# A nanobody on the helices of a LuxR-type domain

The surface this nanobody covered was a patch of helices and a connecting loop, where leucines and other oily side chains lay beside glutamines and exposed backbone. It belonged to an HTH LuxR-type domain-containing protein from Sphingobacterium, and the sequence used may be just one domain of it.

Target: MLLNSDFEDIKMQIQKLHPDFFKRLSDKAIQKLTLLDQKYCTYLYLKMTTKQIAQALHVEPQSVRMFKYRLKQKFGLDKEVDLEDFLTNIK

Starting nanobody: QVQLQESGGGLVQAGGSLTLSCAVSGLVFIIRANGWFRQAPGKEREFVAAINNSDGSTYYTDSVKGRFTISRDNAKNTVFLQMNSLKPEDTAVYYCAAIILPINGRPTDEREYNYWGQGTQVTVSS

This is the structural model for those sequences.
């Protein structure tokens, strides 16, 4: 209902505080990041839970868990690396 | 991304009052609700109070109703917990917390809270 509008506002505010965040995100990926990938990365960076992300994107929680797995592949992250910690500490 | 800093804890006699403050900084515009939780030694952390930032609705656990008041100063990005008629069983570490997405139902489940402060000790003596 307001998700795309909310995402652009969130993106703008993150850029004000951390101007290079989305560039660093793209630089760290070993595959191209789609808009949906960027939304997931943003929501995980903001520490949204699986349930909250599912609600925001109108998907099932299982879909969120599967997408997180795929994001780890797009960043080339080992099995033991926590995706949320990786995103929070992205330089 | 959001930082929460509690203050105002301390030692107070039973029947006394204390005001806790929670300074909120960072991406404050994403916060939809603020809450207070507490954890006594050897006990699970429990919900105390919450405020919905959209409509100002407040929520309290039964044991604090009528004694505690949660409020938010949006200009200062500060959340308060006014605690009156304090009892020894109110002794705990009090945590400020924040929810960053639209609230589905009552904001009383700690698993819905995305950001947490470090806590402030409140000790109520007999």
């Amino acid at each position: 209902m307001l998700l795309n509008s909310d995402f652009e506002d969130i993106k703008m505010q993150i850029q004000k505080l951390h101007p290079d965040f989305f560039k660093r995100l793209s630089d760290k990926a070993i595959q191209k990041l789609t808009l949906l990938d960027q939304k997931y990365c943003t929501y995980l960076y903001l520490k949204m839970t699986t349930k909250q992300i599912a609600q925001a994107l109108h998907v099932e929680p299982q879909s969120v868990r599967m997408f997180k797995y795929r994001l780890k592949q797009k960043f080339g992250l080992d099995k033991e690396v926590d995706l949320e910690d990786f995103l929070t500490n992205i330089k | 991304q959001v930082q929460l800093q509690e203050s105002g804890g301390g030692l107070v006699q039973a029947g006394g009052s204390l005001t806790l403050s929670c300074a909120v900084s960072g991406l404050v515009f994403i916060i939809r609700a603020n809450g207070w939780f507490r954890q006594a030694p050897g006990k699970e952390r429990e919900f105390v109070a919450a405020i919905n930032n959209s409509d100002g609705s407040t929520y309290y656990t039964d044991s604090v109703k009528g004694r505690f008041t949660i409020s938010r100063d949006n200009a200062k990005n500060t959340v308060f917990l006014q605690m009156n008629s304090l009892k020894p069983e109110d002794t705990a570490v009090y945590y400020c917390a924040a929810i960053i997405l639209p609230i589905n139902g009552r904001p009383t489940d700690e698993r819905e809270y995305n950001y947490w402060g470090q806590g402030t000790q409140v000790t109520v003596s007999s």

Residues are numbered sequentially along each chain, without an antibody numbering scheme. All structures and outcomes here were computed, and none was tested experimentally.

At the start, the binder's CDR1 loop lay against target I10, Q13, I14, L17 and L46, while CDR3 followed the target from L46 to Q52. The binder's first residue, Q1, sat on target Y45 and L46. Each trial mutated the best design so far and was compared with it.

## The end of CDR3 and the start of CDR1

Trial 1 made Y115M in CDR3, where the tyrosine had hydrogen-bonded to the backbone of target L46 and packed against K47. The target was predicted to be engaged far worse than by the starting design. No reliable pose emerged. Methionine has neither a ring nor a hydroxyl, and the tyrosine probably needed one or both to anchor the loop.

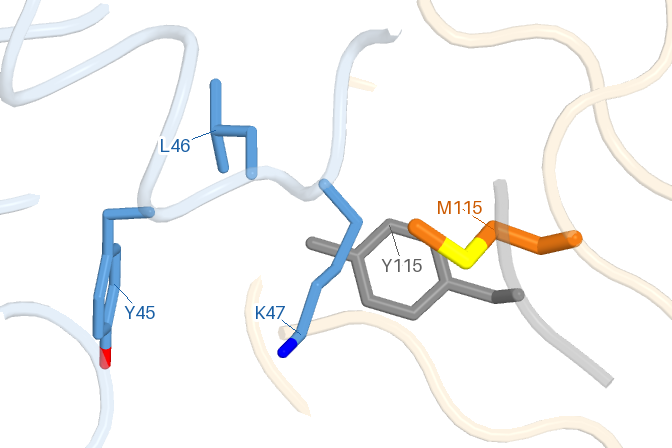
Y115M near target Y45, L46 and K47, with the old side chain in gray, the new one in orange and target residues in blue. Only one of the repeated predictions is pictured each time, with dashes for its possible hydrogen bonds; the text counts only contacts that most of the models share.

Trial 2 paired L27V with Y115V. The CDR1 leucine had rested on target Q13, I14 and L17, and the tyrosine on L46 and K47. The prediction was a large regression. With the binder's placement uncertain, no new contacts could be read, and either shortened side chain might have been responsible.

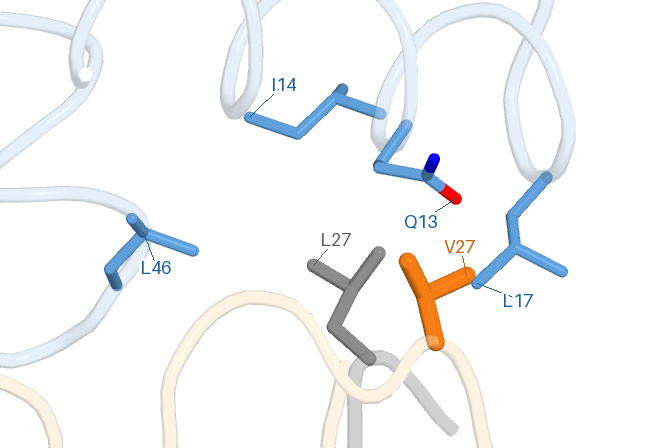
L27V, laid onto the earlier design's pose, with target Q13, I14, L17 and L46.

Trial 3 tested Y115V alone, again replacing the partner of target L46 and K47. Predicted binding fell steeply, and again there was no convincing pose. A short, nonpolar valine cannot supply the tyrosine's hydrogen bond, and this mutation was enough to account for the previous result without L27V.

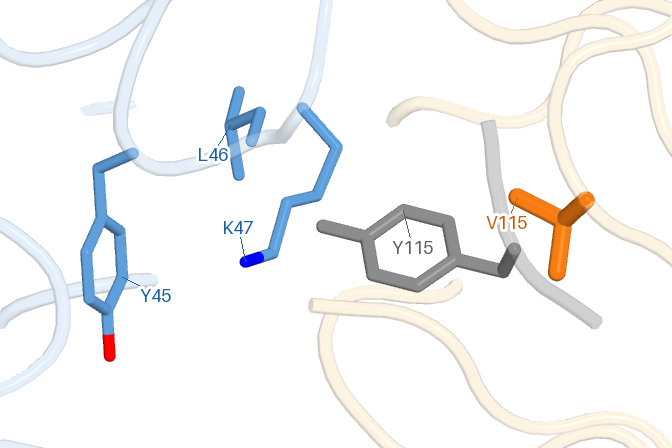
Y115V beside target Y45, L46 and K47.

Trial 4 made L27Y, at the leucine touching target Q13, I14 and L17. The computed verdict on binding was favorable, and this became the best design so far. The tyrosine packed on I14 and L17, reached across to Y45 and L46, and hydrogen-bonded to Y45. A long aromatic side chain with a polar tip seemed well suited to bridging these two helices.

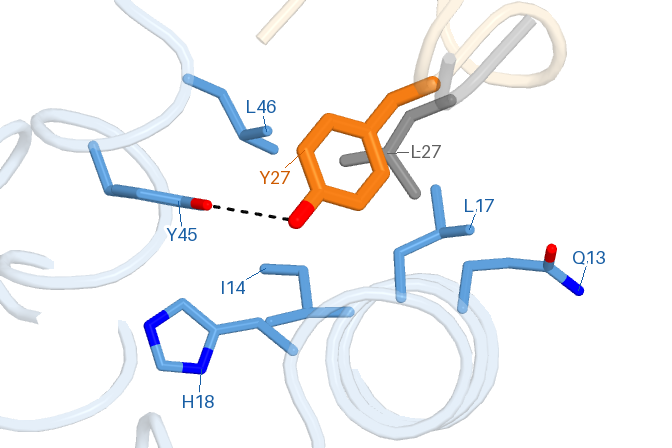
L27Y among target Q13, I14, L17, H18, Y45 and L46.

## CDR3 along the Q52 helix

Trial 5 made P102A, replacing a proline that lay against target Q52 and Q55. Expected binding stayed about level, and the mutation was not kept. The alanine only grazed M1 and Q52, while binder L101 picked up target I10. The proline's ring was apparently dispensable, or the new contact made up for it.

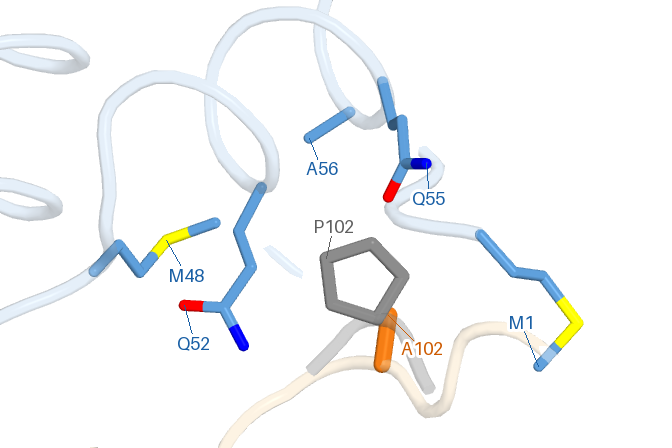
P102A with target M1, M48, Q52, Q55 and A56.

Trial 6 made E112Q, at a residue whose backbone hydrogen-bonded to target Q52. In the model, the target was engaged worse than by the best design so far. The glutamine merely brushed Q52, and the bond was gone. Since that bond came from the backbone, the glutamate's charge may have helped indirectly, by positioning the loop.

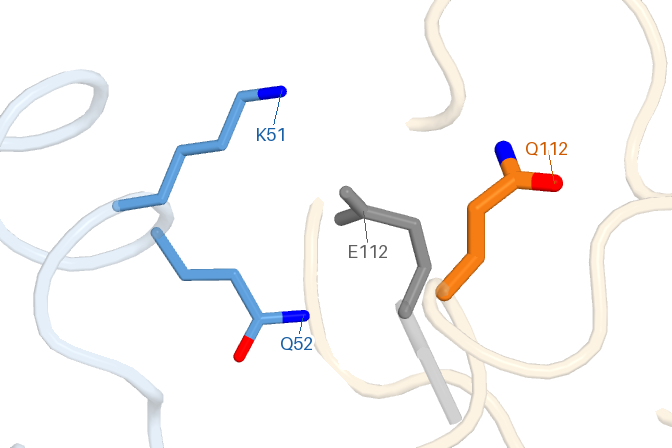
E112Q near target K51 and Q52.

Trial 7 combined L101V and Y115N. The leucine had been in light contact with target M48 and Q52, and the tyrosine held L46 and K47. This was a severe predicted regression, with no dependable pose. Asparagine can form hydrogen bonds but lacks tyrosine's reach and flat face. That fit the earlier trials at 115, although the effect of L101V could not be separated out.

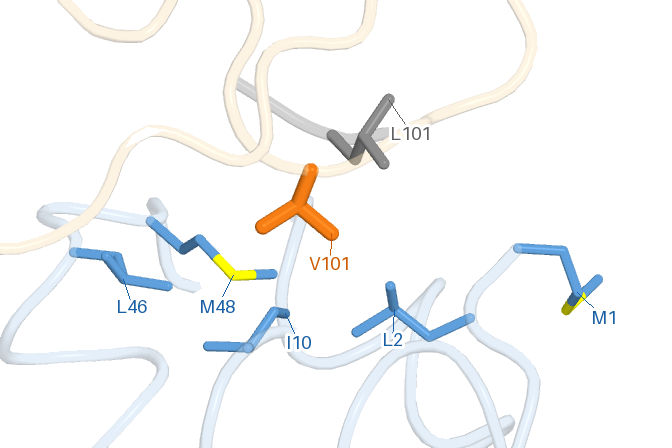
L101V with target M1, L2, I10, L46 and M48.

Trial 8 brought together I100W and N104E. The isoleucine had packed on target L46 and M48, and the asparagine had hydrogen-bonded to Q55. Modelled binding fell sharply, and the binder could not be placed with confidence. Tryptophan may have crowded a snug site, or glutamate may have upset the pairing with Q55.

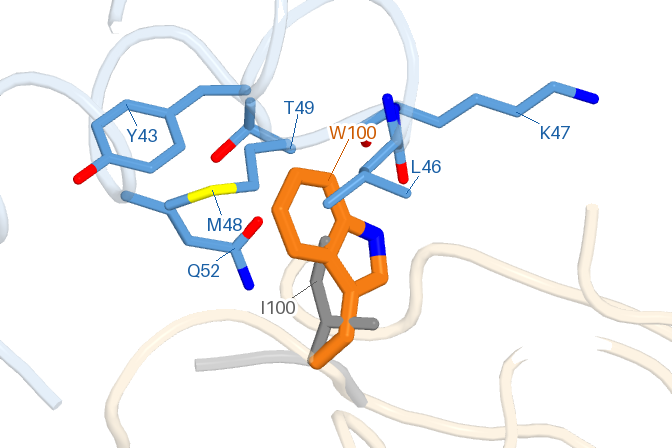
I100W, laid onto the earlier design's pose, with target Y43, L46, K47, M48, T49 and Q52.

## CDR1 and the flanks of the patch

Trial 9 made Y27F and I30F. The tyrosine had spanned target I14, L17, Y45 and L46, with its hydrogen bond to Y45, and the isoleucine had touched L46. The predicted verdict was unfavorable. F27 kept the packing and added H18, F30 added I10 and Q13, and binder Y115 now packed on L46, but the bond from 27 to Y45 disappeared. Broader packing may not have repaid the lost hydroxyl, though the bulk at 30 could also have hurt.

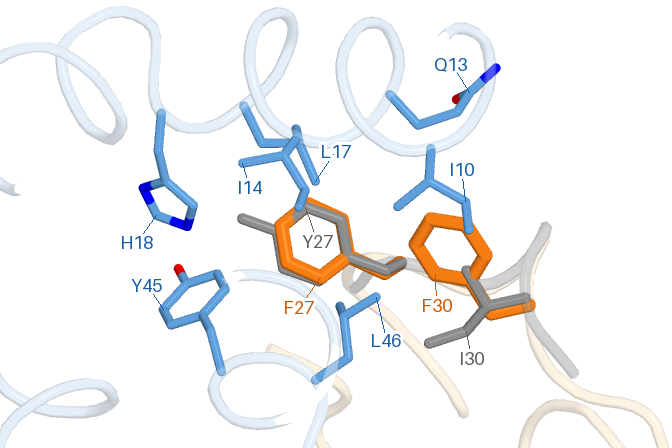
Y27F and I30F with target I10, Q13, I14, L17, H18, Y45 and L46.

Trial 10 paired F29A, at a residue resting on target Q13, with L101F, at one only skimming M48 and Q52. Computed binding rose greatly, and both mutations were carried forward. F101 packed on M48, Q52, Q55 and A56, and its backbone hydrogen-bonded to Q52. A29 still touched Q13, now joined by binder I30. The ring plausibly filled space that leucine had left open, while alanine may have let CDR1 settle, but neither mutation was tested alone.

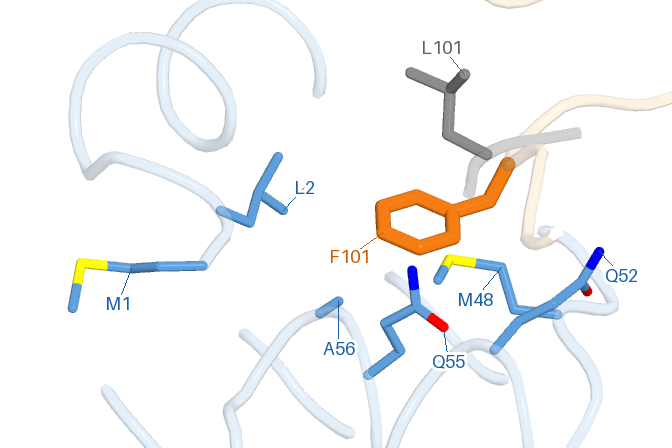
L101F with target M1, L2, M48, Q52, Q55 and A56.

Trial 11 made Y27W and F101H. The tyrosine had linked target Q13, I14 and L17 to Y45 and L46, and the phenylalanine had covered M48, Q52, Q55 and A56. The target was predicted to be engaged less well than by the best design so far. W27 lost Y45 entirely, binder A29 and I30 came off Q13, and I30 also left L46. H101 kept most of its predecessor's contacts, touched L2 and hydrogen-bonded to Q55. Tryptophan may have displaced CDR1, or histidine may have been too polar beside M48 and A56.

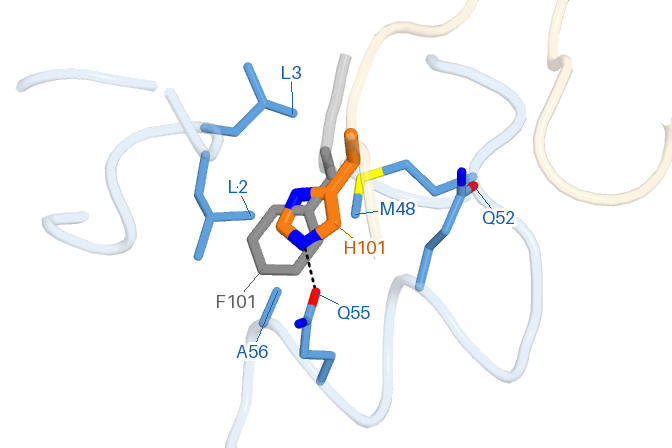
F101H with target L2, L3, M48, Q52, Q55 and A56.

Trial 12 combined G26D and R111Y, at residues that had just reached target L17 and T49, respectively. The computed result was a major regression. D26 packed on L17, while Y111 remained marginal at T49. Binder Q1 lost its packing on Y45 and L46, and A29 lost Q13. A charge against leucine, or the loss of glycine's flexibility, could have disturbed this edge, though R111Y may have contributed.

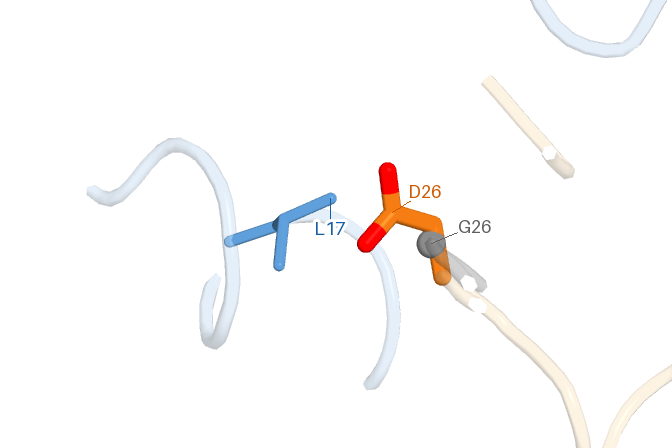
G26D beside target L17.

Trial 13 made A29L, at the alanine touching target Q13. Predicted binding fell, and alanine stayed. The leucine touched the same glutamine and found no other partner, so the contacts did not explain the drop.

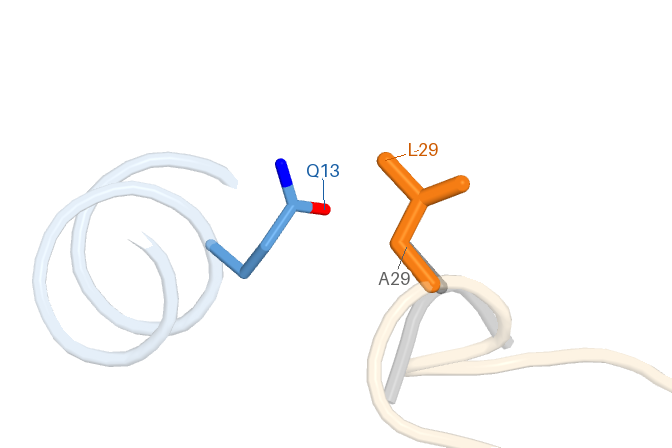
A29L beside target Q13.

## The middle of CDR3 and the end of CDR1

Trial 14 made P102L and I103L. By now the proline had only a faint contact with target Q55, while the isoleucine packed on K51, Q52 and Q55. The modelled verdict was favorable, and the pair joined the best design so far. L102 packed on target L3, and its backbone hydrogen-bonded to N4. L103 kept the isoleucine's partners and added a bond from its backbone to Q55, and binder F101 reached N4.

Replacing proline frees a backbone NH, but alanine at 102 had brought no predicted gain in an earlier design. Leucine's longer side chain, the change at 103 or the presence of F101 may therefore have mattered too.

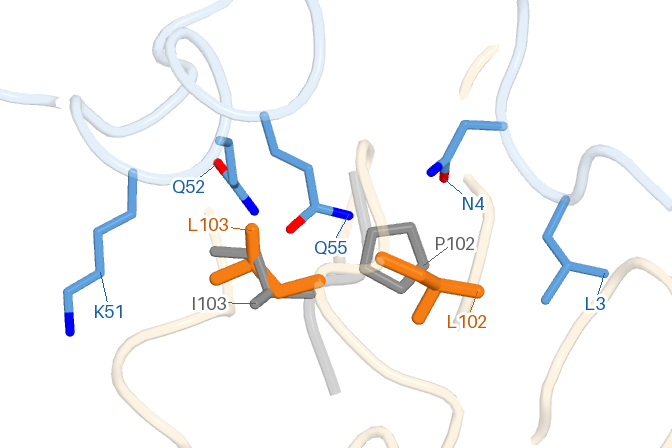
P102L and I103L with target L3, N4, K51, Q52 and Q55.

Trial 15 repeated A29L in this updated design, where the alanine still met target Q13. Expected binding stayed roughly level, and the mutation was left out. Leucine again touched only Q13. Its effect seemed to depend on the rest of the binder, but in neither setting did the extra bulk help.

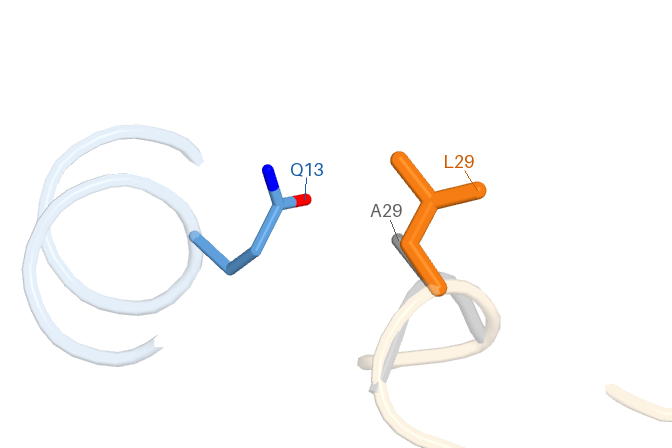
A29L with target Q13.

Trial 16 made R32K, at a CDR1 arginine that packed on target N4. The target was predicted to be engaged better than by the best design so far, and the mutation was kept. The lysine retained N4, packed on S5 and hydrogen-bonded to it, while binder Q1 gained target T88. Both side chains are positive, so lysine's slimmer tip probably fitted this polar loop more easily.

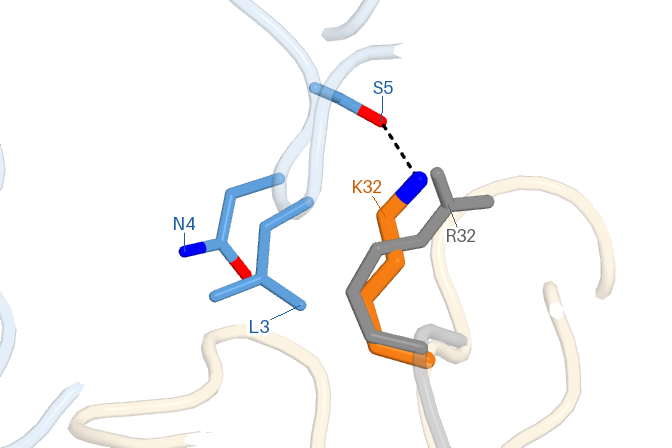
R32K with target L3, N4 and S5.

## The whole interface

The best design overall carried L27Y, F29A, R32K, L101F, P102L and I103L. It was predicted to bind far better than the starting nanobody, with a confidently modelled interface.

Final nanobody: QVQLQESGGGLVQAGGSLTLSCAVSGYVAIIKANGWFRQAPGKEREFVAAINNSDGSTYYTDSVKGRFTISRDNAKNTVFLQMNSLKPEDTAVYYCAAIIFLLNGRPTDEREYNYWGQGTQVTVSS

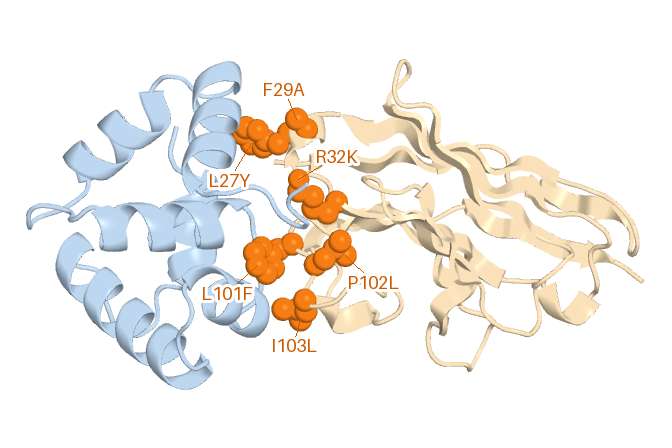
The final complex, with the target in pale blue, the binder in pale orange and the side chains that differ from the start as orange spheres.

The predictions favored two binder tyrosines around target Y45, L46 and K47. Y115 bonded to the backbone of L46, and every replacement tried left the pose uncertain. Y27 bridged from I14 and L17 to Y45, and variants with phenylalanine or tryptophan there lost the hydrogen bond and fared worse, though each carried a second mutation.

Along target M48 to A56, the models favored hydrophobic CDR3 side chains on a backbone able to form hydrogen bonds: isoleucine at 100, phenylalanine at 101 and leucines at 102 and 103. Binder E112 and N114 added bonds to Q52, and glutamate was preferred over glutamine at 112. Binder L102 and K32 extended the interface onto target L3, N4 and S5, while Q1 and I30 helped cover L46.

The predictions argued most clearly against giving up Y115, and found no benefit in enlarging A29 to leucine. They also disfavored I100W with N104E and G26D with R111Y, although those warnings apply only to the pairs.